# Fitting an antibody to a DUF1579 protein

The surface this antibody covers is a patch of strands and loops on a DUF1579 domain-containing protein from Micrococcales. Tryptophans, leucines and a methionine offer nonpolar contacts, interspersed with acidic and other polar side chains. The binder is an Fv, made of heavy and light variable domains.

Target sequence: MSVVDHLSPMRGQWHGTNRLRLMPTDDYQASTATAAIAVTAVRFVSIAYTWSDGDAPQDGLILVGGDADSASGVWQDSWHTGPTWMTFSGGIGQDDVLRLTGSYPAESGPDWGWHIHIRPQDATITMHNLVPGQEPYQVVELALESVG

Starting design: VH: QVQLQESGPGLVKPSETLSLTCTVSGGSISNALYYWGWIRQPPGKGLEWIGSIFFDGTTHYNPSLKSRVTISVDTSKNQFSLKMNSMTAADTAVYYCARLATFFSIGLIRTDGLPVDYWGQGTLVTVSS VL: QSALTQPPSVSGAPGQRVAISCTGSSASSGSSSSIHWYQQLPRTAPKLLIYGNSYRPSGVPDRFSGSQSGTSASLVITGLQPEDEADYFCQSDDSSSRVIVFGTGTKVTVL

The predicted pose of the binder on its target:
Amino acid sequence: MSVVDHLSPMRGQWHGTNRLRLMPTDDYQASTATAAIAVTAVRFVSIAYTWSDGDAPQDGLILVGGDADSASGVWQDSWHTGPTWMTFSGGIGQDDVLRLTGSYPAESGPDWGWHIHIRPQDATITMHNLVPGQEPYQVVELALESVG
Amino acid sequence: QVQLQESGPGLVKPSETLSLTCTVSGGSISNALYYWGWIRQPPGKGLEWIGSIFFDGTTHYNPSLKSRVTISVDTSKNQFSLKMNSMTAADTAVYYCARLATFFSIGLIRTDGLPVDYWGQGTLVTVSS
Amino acid sequence: QSALTQPPSVSGAPGQRVAISCTGSSASSGSSSSIHWYQQLPRTAPKLLIYGNSYRPSGVPDRFSGSQSGTSASLVITGLQPEDEADYFCQSDDSSSRVIVFGTGTKVTVL
């Protein structure tokens, strides 16, 4: 099964809520979100979304493709990644969640992990920070509702 | 809940070495989310960062103090320490131990700014003959 | 370099809005940086109030807010209360050198 086929229920225009916390003990802060999800270059799904950091508008792009056991993607977000992007690899589990795994350098010690989970069954995207030796924690929840 | 407690002498003679220890309770010093730091405040004045240590021993120092400061960590005792050589009257201050939280940021742009999420109560160190 | 300038004092009546600026020397702050804010009540240790420019730790009232634009950051207190009378410090660092710098401090007086 291709990633394009798996994510087909998510295609279209969306509005919703982005929830963000930076530390594991923080409450989430919510902002209004939108997303446009489309097939591009035949074999890829683009997820172009908006959110805000307080009053400051933000946007991002996830581009993902491949097959259930060999998915790959890139991610850029105006707040999270700035002038760079992240690359990811992953697949679709038996629970139908597309899980993308990436890493980024830490100031000290080994690289930290960043995972993106895409749930077509409830149109939700979550992002998780993985600090070596600690429990993973969810940083972002983007919950989408169809505009119609 | 984590607590930080400074211990050490409150009086140091000029030219001698200050030695302070911070005991961490309610949490482990061996945690990749945190750096452990020393910050001082002369009476009635502002805050000055002295330096920070990660539990693997990696240190960062204020360049103006680097030549006379050593910060160390003892993970088996859940403690970290400050030594500052060649003390003068200008070094009289309240000394705080601190936990500096790494909040997530992806890539190189958003990994800066280590907020201090817990402070010790502070200990006054007076440099006097 | 690394200097963070704050007004020495600001004041307001209970219920009013006060704002505290935190400015770096010209464009010399280097790469992008996050501003953190601390409240220090008399004869006590500082307490984290705002981090990452605008994020509140759990337990900090929402009448405290922060923002950052260019080389300047701002802490705003709305609905000013008598217990807000304290010293307030901003903090940043240079991400390349990891030098942590505190602002000059602002005394807030509640009239």

Numbering runs sequentially along each chain, not by an antibody scheme. At the start, heavy CDR-H3 lies against target L22, M23, W79, H80, W112 and W114. Light CDR-L2 reaches target D53, and light CDR-L3 meets target E107.

All structures and binding changes here are computed predictions, not experimental observations. Each mutant is made from the incumbent, the best design so far, and compared with it.

## Heavy F104->P and I106->T

What happens when two hydrophobic CDR-H3 side chains become smaller?

Prediction: The mutant ranks higher and becomes the incumbent. Heavy P104 keeps the phenylalanine's contacts with target W114 and V139 but gives up L22, W79 and H80. Heavy T106 trades packing against target H80 and W114 for contact with W79 and a hydrogen bond to its backbone.

Elsewhere, heavy L108 gains a backbone hydrogen bond with target H80, and light Y51 bonds to the backbone of target M23. The loop may settle more closely, though neither change can be credited alone.

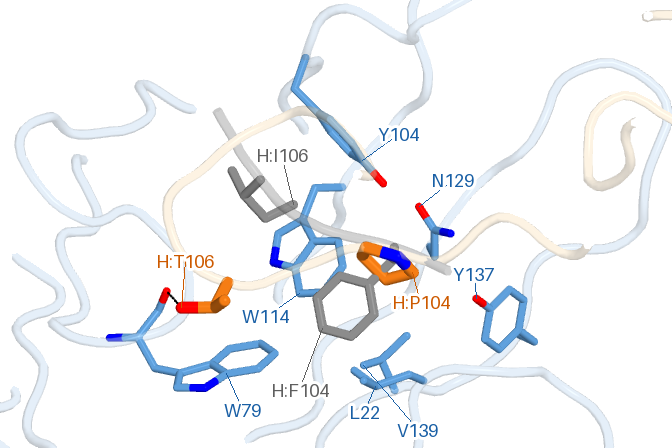
Heavy F104->P and I106->T near target W79, W114 and V139, with old side chains gray, new ones orange and target residues blue. Throughout, dashed lines are the polar contacts of just the one model drawn; the description keeps to bonds found in a majority of the models.

## Light Y51->Q and S58->P

How does a framework glutamine fare alongside a proline in CDR-L2?

Prediction: This pair comes out behind. Light Q51 still touches target L22 and hydrogen-bonds to D26, but loses the tyrosine's packing against M23 and D26 and its bond to the M23 backbone. Light P58 rests against target D26, which serine only grazed. Losing the ring may outweigh that gain.

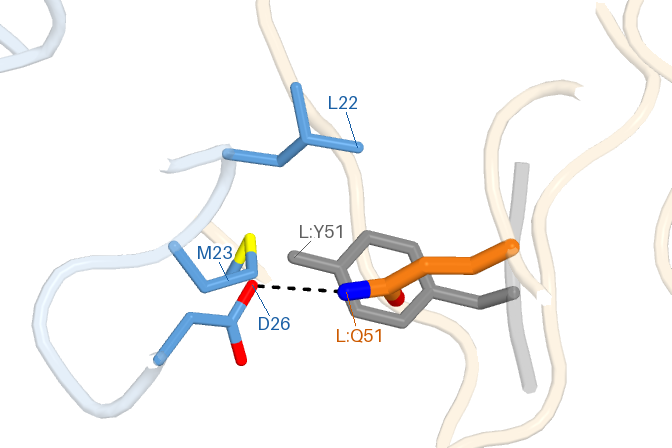
Light Y51->Q beside target L22, M23 and D26.

## Heavy Y35->M, I109->T and R110->H

What follows from changing CDR-H1 and CDR-H3 together?

Prediction: The ranking is about level, and the incumbent stays. Heavy M35 loses the hydrogen bond to target S108, and heavy T109 loses contact with target Y104. Heavy H110, replacing an arginine that hardly reached the target, lies against target A106 and W112 and bonds to the E107 backbone. Gains and losses plausibly cancel.

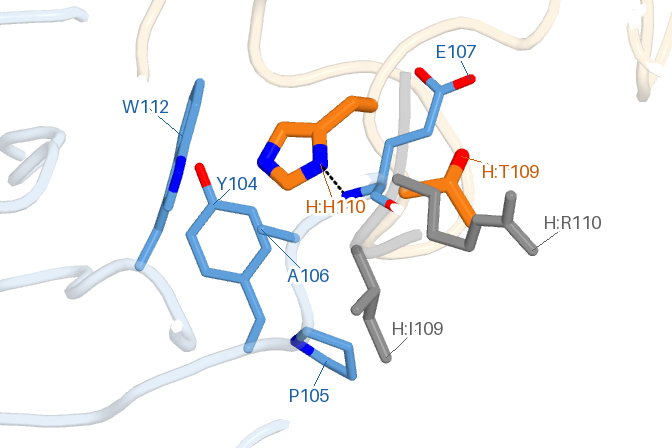
Heavy R110->H and I109->T near target Y104, A106, E107 and W112.

## Heavy T106->D, light S28->N and light R98->K

Does an acid in CDR-H3, with two conservative light changes, shift the ranking?

Prediction: It stays roughly the same, so nothing is carried forward. Heavy D106 still touches target W79 but lacks threonine's bond to the backbone. Light K98 preserves the salt bridge to target E107, as a positive side chain can, and light position 28 makes no steady contact before or after.

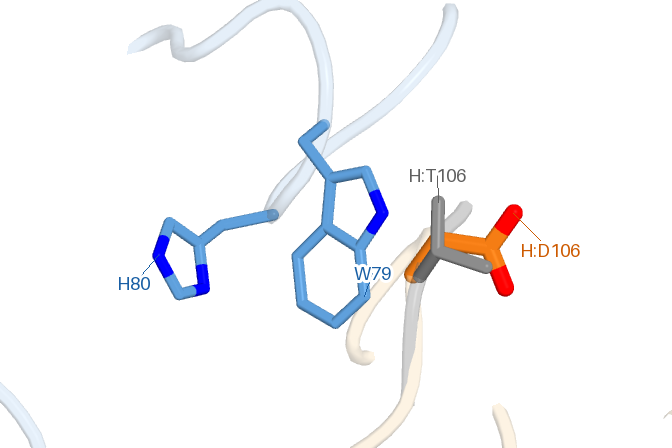
Heavy T106->D beside target W79 and H80.

## Heavy N31->F and L114->T

What if one polar residue turns aromatic while a leucine turns polar?

Prediction: The mutant ranks lower. Heavy F31 touches target Q134 as asparagine did, but its ring cannot supply the hydrogen bond. That loss is a likely cost. Heavy position 114 has no steady target contact in either form, although it could affect loop shape.

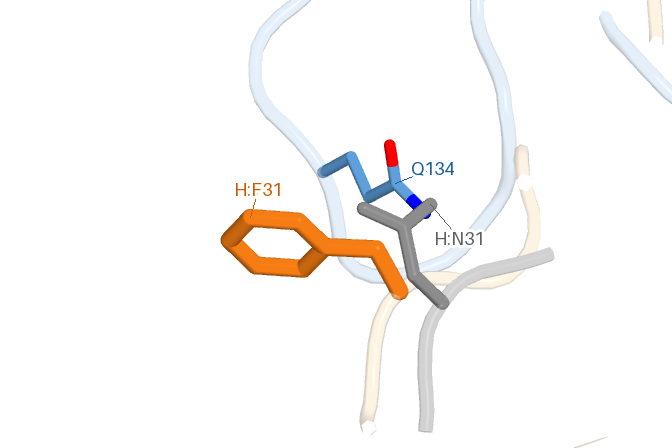
Heavy N31->F beside target Q134.

## Heavy Y35->V, T58->W and D117->G

How do one larger and two smaller side chains fare?

Prediction: They come out far behind. Heavy W58 adds packing against target E107 and S108, but heavy V35 loses the hydrogen bond to S108. Heavy G117 loses a marginal contact with target M23, and heavy F103 also stops packing there. The S108 bond was lost earlier in a level mutant, so it probably does not explain this drop alone.

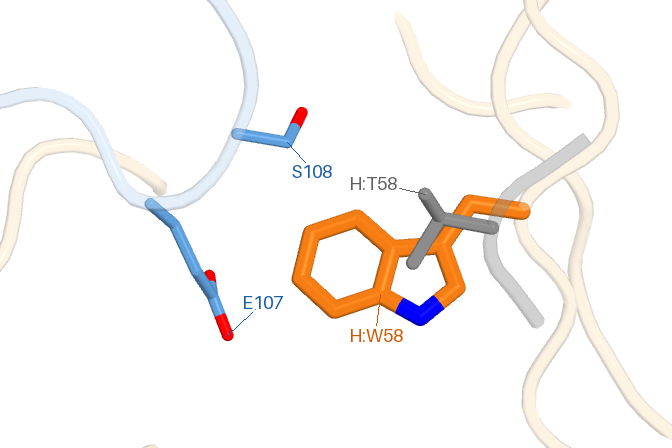
Heavy T58->W beside target E107 and S108.

## Light Y51->N

Can a small amide stand in for this tyrosine?

Prediction: Asparagine ranks lower. Light N51 keeps a hydrogen bond to target D26 but loses the packing against L22, M23 and D26 and the bond to the M23 backbone. New bonds from light S54 to target Q29 and light R56 to target D27 apparently fail to compensate.

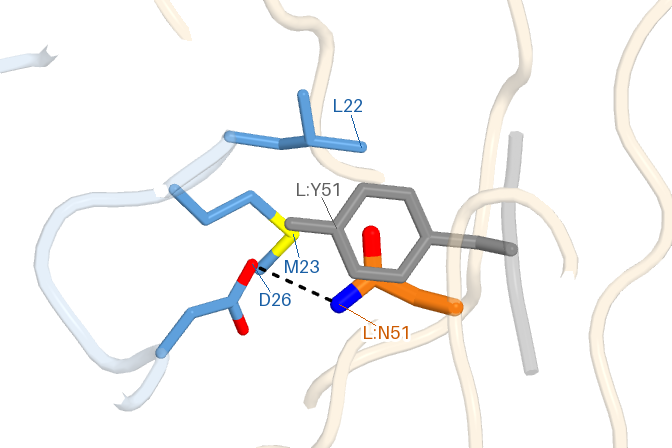
Light Y51->N with target L22, M23 and D26.

## Light Y51->F

What happens when only the hydroxyl is removed?

Prediction: Phenylalanine comes out behind the incumbent. Its ring still covers target L22, M23 and D26, but the hydrogen bonds to D26 and the M23 backbone disappear. Together with the asparagine result, this suggests that both ring and hydroxyl contribute in this setting.

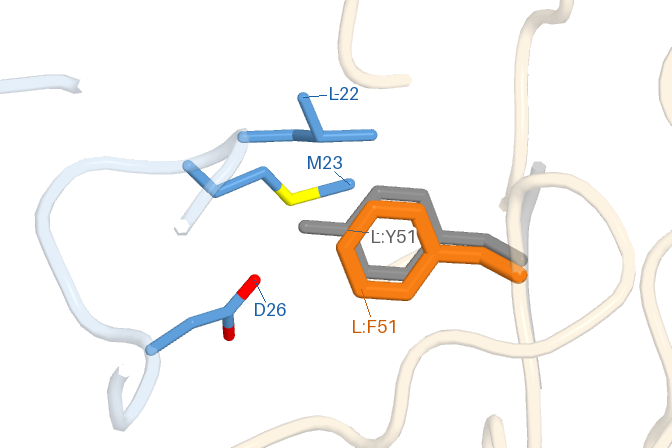
Light Y51->F against target L22, M23 and D26.

## Heavy L108->T, light P57->D and light R98->K

Where do threonine, aspartate and lysine in separate loops leave the design?

Prediction: It ranks lower. Heavy T108 loses the backbone hydrogen bond with target H80. Light D57 puts a negative charge near target D26, which proline only brushed, and light K98 touches target E107 without the salt bridge. Charge repulsion or either lost interaction could be responsible.

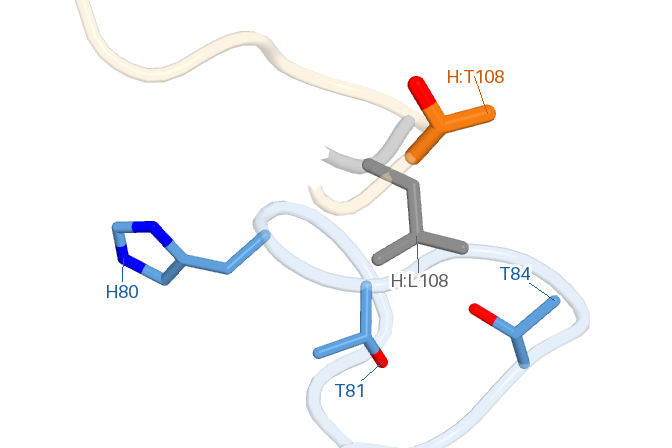
Heavy L108->T near target H80, T81 and T84.

## Light S54->H

What does histidine do in place of this CDR-L2 serine?

Prediction: It comes out ahead and is carried into a new incumbent. Light S54 had only a glancing contact with target Q29 and D53, whereas histidine packs against D53 and hydrogen-bonds to it. The longer side chain probably brings a donor within easier reach of the carboxylate.

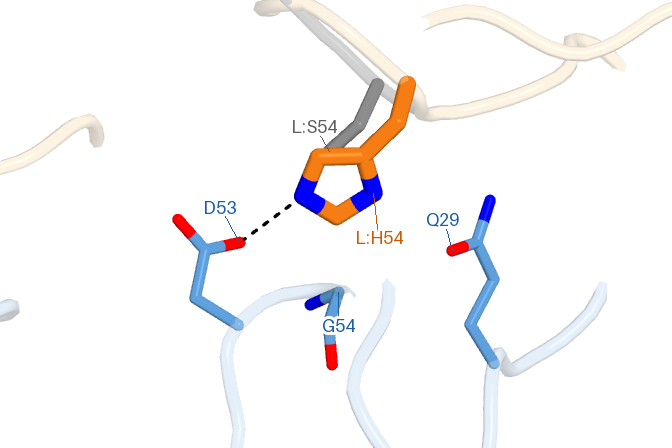
Light S54->H near target Q29, D53 and G54.

## Heavy F103->L, light Y51->L and light Y55->F

How does the interface respond to replacing three aromatic residues?

Prediction: The result is a near tie, and the incumbent remains. Heavy L103 keeps contact with target L22 and M23. Light L51 still touches target L22 and D26 but loses M23 and its hydrogen bonds. Light F55 keeps its packing and adds target R21, while losing the bond to D53.

Heavy T106 also shifts its hydrogen bond from the backbone of target W79 to that of H80. The contacts do not clearly explain why losing light Y51 is tolerated here.

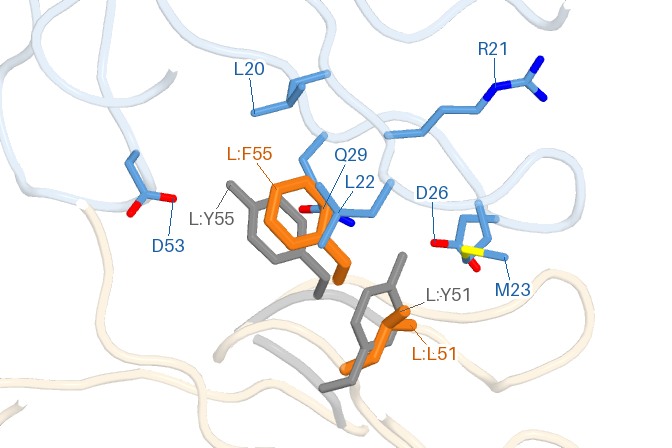
Light Y55->F and Y51->L near target L20, L22, M23, D26 and D53.

## Light H54->Y

Does a larger ring suit this position?

Prediction: Tyrosine ranks lower than histidine. Light Y54 lies against target D53 and G54 and makes a backbone hydrogen bond to target Q29, but the bond to D53 is gone. A well-placed donor seems to matter more here than added bulk.

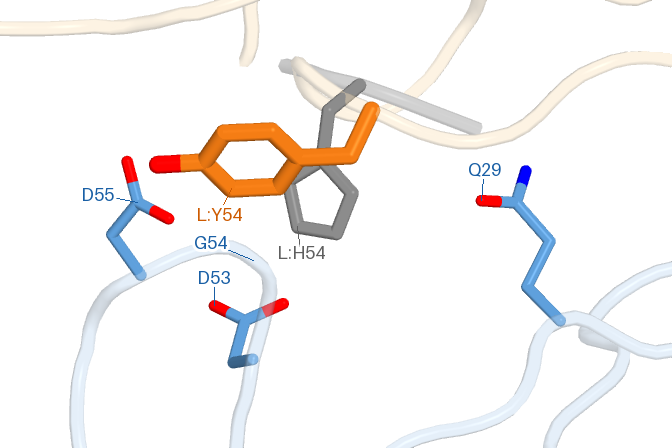
Light H54->Y near target Q29, D53, G54 and D55.

## Heavy L108->H, light Y55->T and light R98->K

What comes of histidine in CDR-H3, threonine in CDR-L2 and lysine in CDR-L3?

Prediction: This mutant ranks far lower. In the current incumbent, heavy L108 nestles against target W75, H80, Y104 and W114 and shares a backbone hydrogen bond with H80. Histidine merely skims target H80 and T81.

Light T55 loses tyrosine's packing against target L20, L22 and Q29 and its bond to D53, while light K98 keeps the salt bridge to target E107. Loosening two patches at once probably explains the large drop.

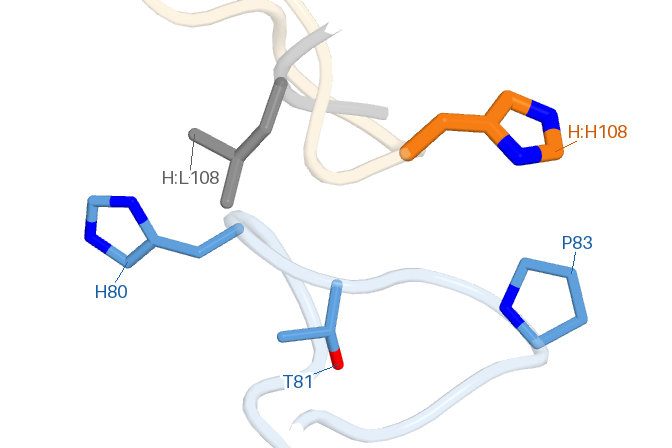
Heavy L108->H near target H80, T81 and P83, with the old binder laid onto the new pose.

## Heavy T102->Q, light Y55->R and light R98->K

How do a longer amide in CDR-H3 and arginine in CDR-L2 combine with the lysine?

Prediction: The mutant comes out ahead, and all three changes enter the incumbent. Heavy Q102 packs against target W112, which threonine scarcely reached. Light R55 touches target L22 and W79, gives up L20 and Q29, and replaces the hydrogen bond to D53 with a salt bridge. Light K98 stays paired with target E107.

Nearby, light S58 gains a hydrogen bond to target D27, while light Y51 loses its bond to the target M23 backbone. Arginine's charge and long stem plausibly suit an acid beside nonpolar residues, but its contribution is not isolated.

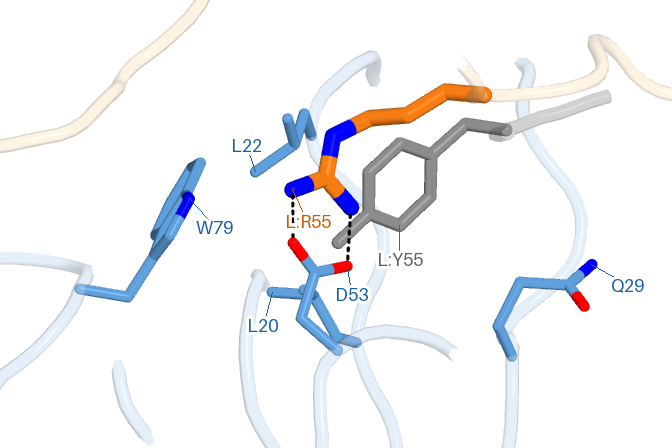
Light Y55->R among target L20, L22, Q29, D53 and W79.

## Heavy T58->R and light Y51->F

What happens when a heavy-chain arginine accompanies the framework phenylalanine?

Prediction: The pair falls far behind. Heavy R58 hydrogen-bonds to target S108 and the E107 backbone, where threonine made little contact. However, light F51 loses the bond to target D26 and the packing against M23, and heavy T106 loses its bond to the target W79 backbone. Light Y51->F ranked lower on its own, so it likely contributes, but the arginine's share is unknown.

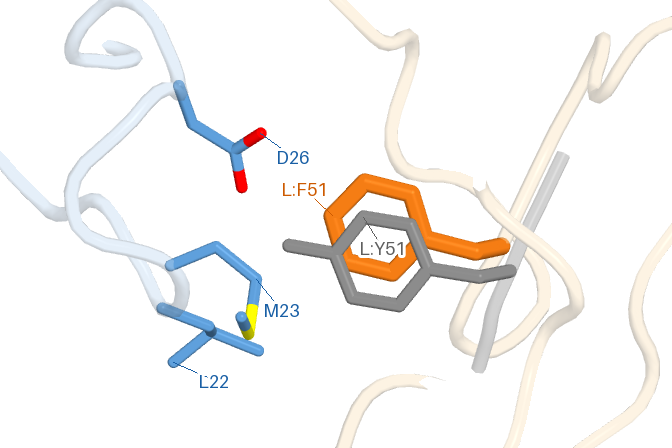
Light Y51->F beside target L22, M23 and D26.

## The resulting design

The best design overall carries heavy T102->Q, F104->P and I106->T with light S54->H, Y55->R and R98->K. It ranks far higher than the start, and its interface is predicted with confidence.

Final sequence: VH: QVQLQESGPGLVKPSETLSLTCTVSGGSISNALYYWGWIRQPPGKGLEWIGSIFFDGTTHYNPSLKSRVTISVDTSKNQFSLKMNSMTAADTAVYYCARLAQFPSTGLIRTDGLPVDYWGQGTLVTVSS VL: QSALTQPPSVSGAPGQRVAISCTGSSASSGSSSSIHWYQQLPRTAPKLLIYGNHRRPSGVPDRFSGSQSGTSASLVITGLQPEDEADYFCQSDDSSSKVIVFGTGTKVTVL

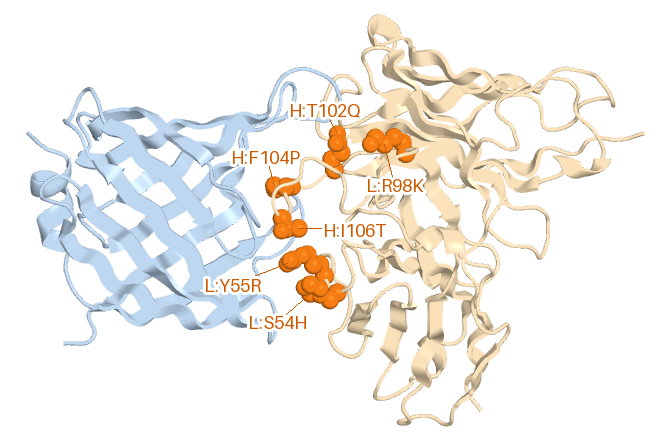
The whole final complex, with the target pale blue, the binder pale orange and side chains that differ from the start as orange spheres.

## What this target wants from a binder

On the light chain, the predictions favor partners for the target's acids. Histidine at light 54 and arginine at light 55 engage target D53, and either lysine or arginine at light 98 can pair with target E107. Tyrosine is preferred at light 51, where it covers target L22 and M23 and bonds to D26, although leucine is tolerated in one combination.

On the heavy chain, they favor a hydrophobic residue at 103 against target L22 and M23, and the compact pair P104 and T106 against target W114 and W79. Heavy L33 and Q102 cover target W112, while heavy N31 and Y35 hydrogen-bond to target Q134 and S108, respectively.

The predictions argue against asparagine or phenylalanine at light 51 and tyrosine at light 54. Combined changes also suggest avoiding polar replacements for heavy L108, a short side chain at light 55 and an acid beside target D26. Larger residues at heavy 58 add contacts yet appear only in mutants that rank far lower, so weigh each new contact against what is lost elsewhere.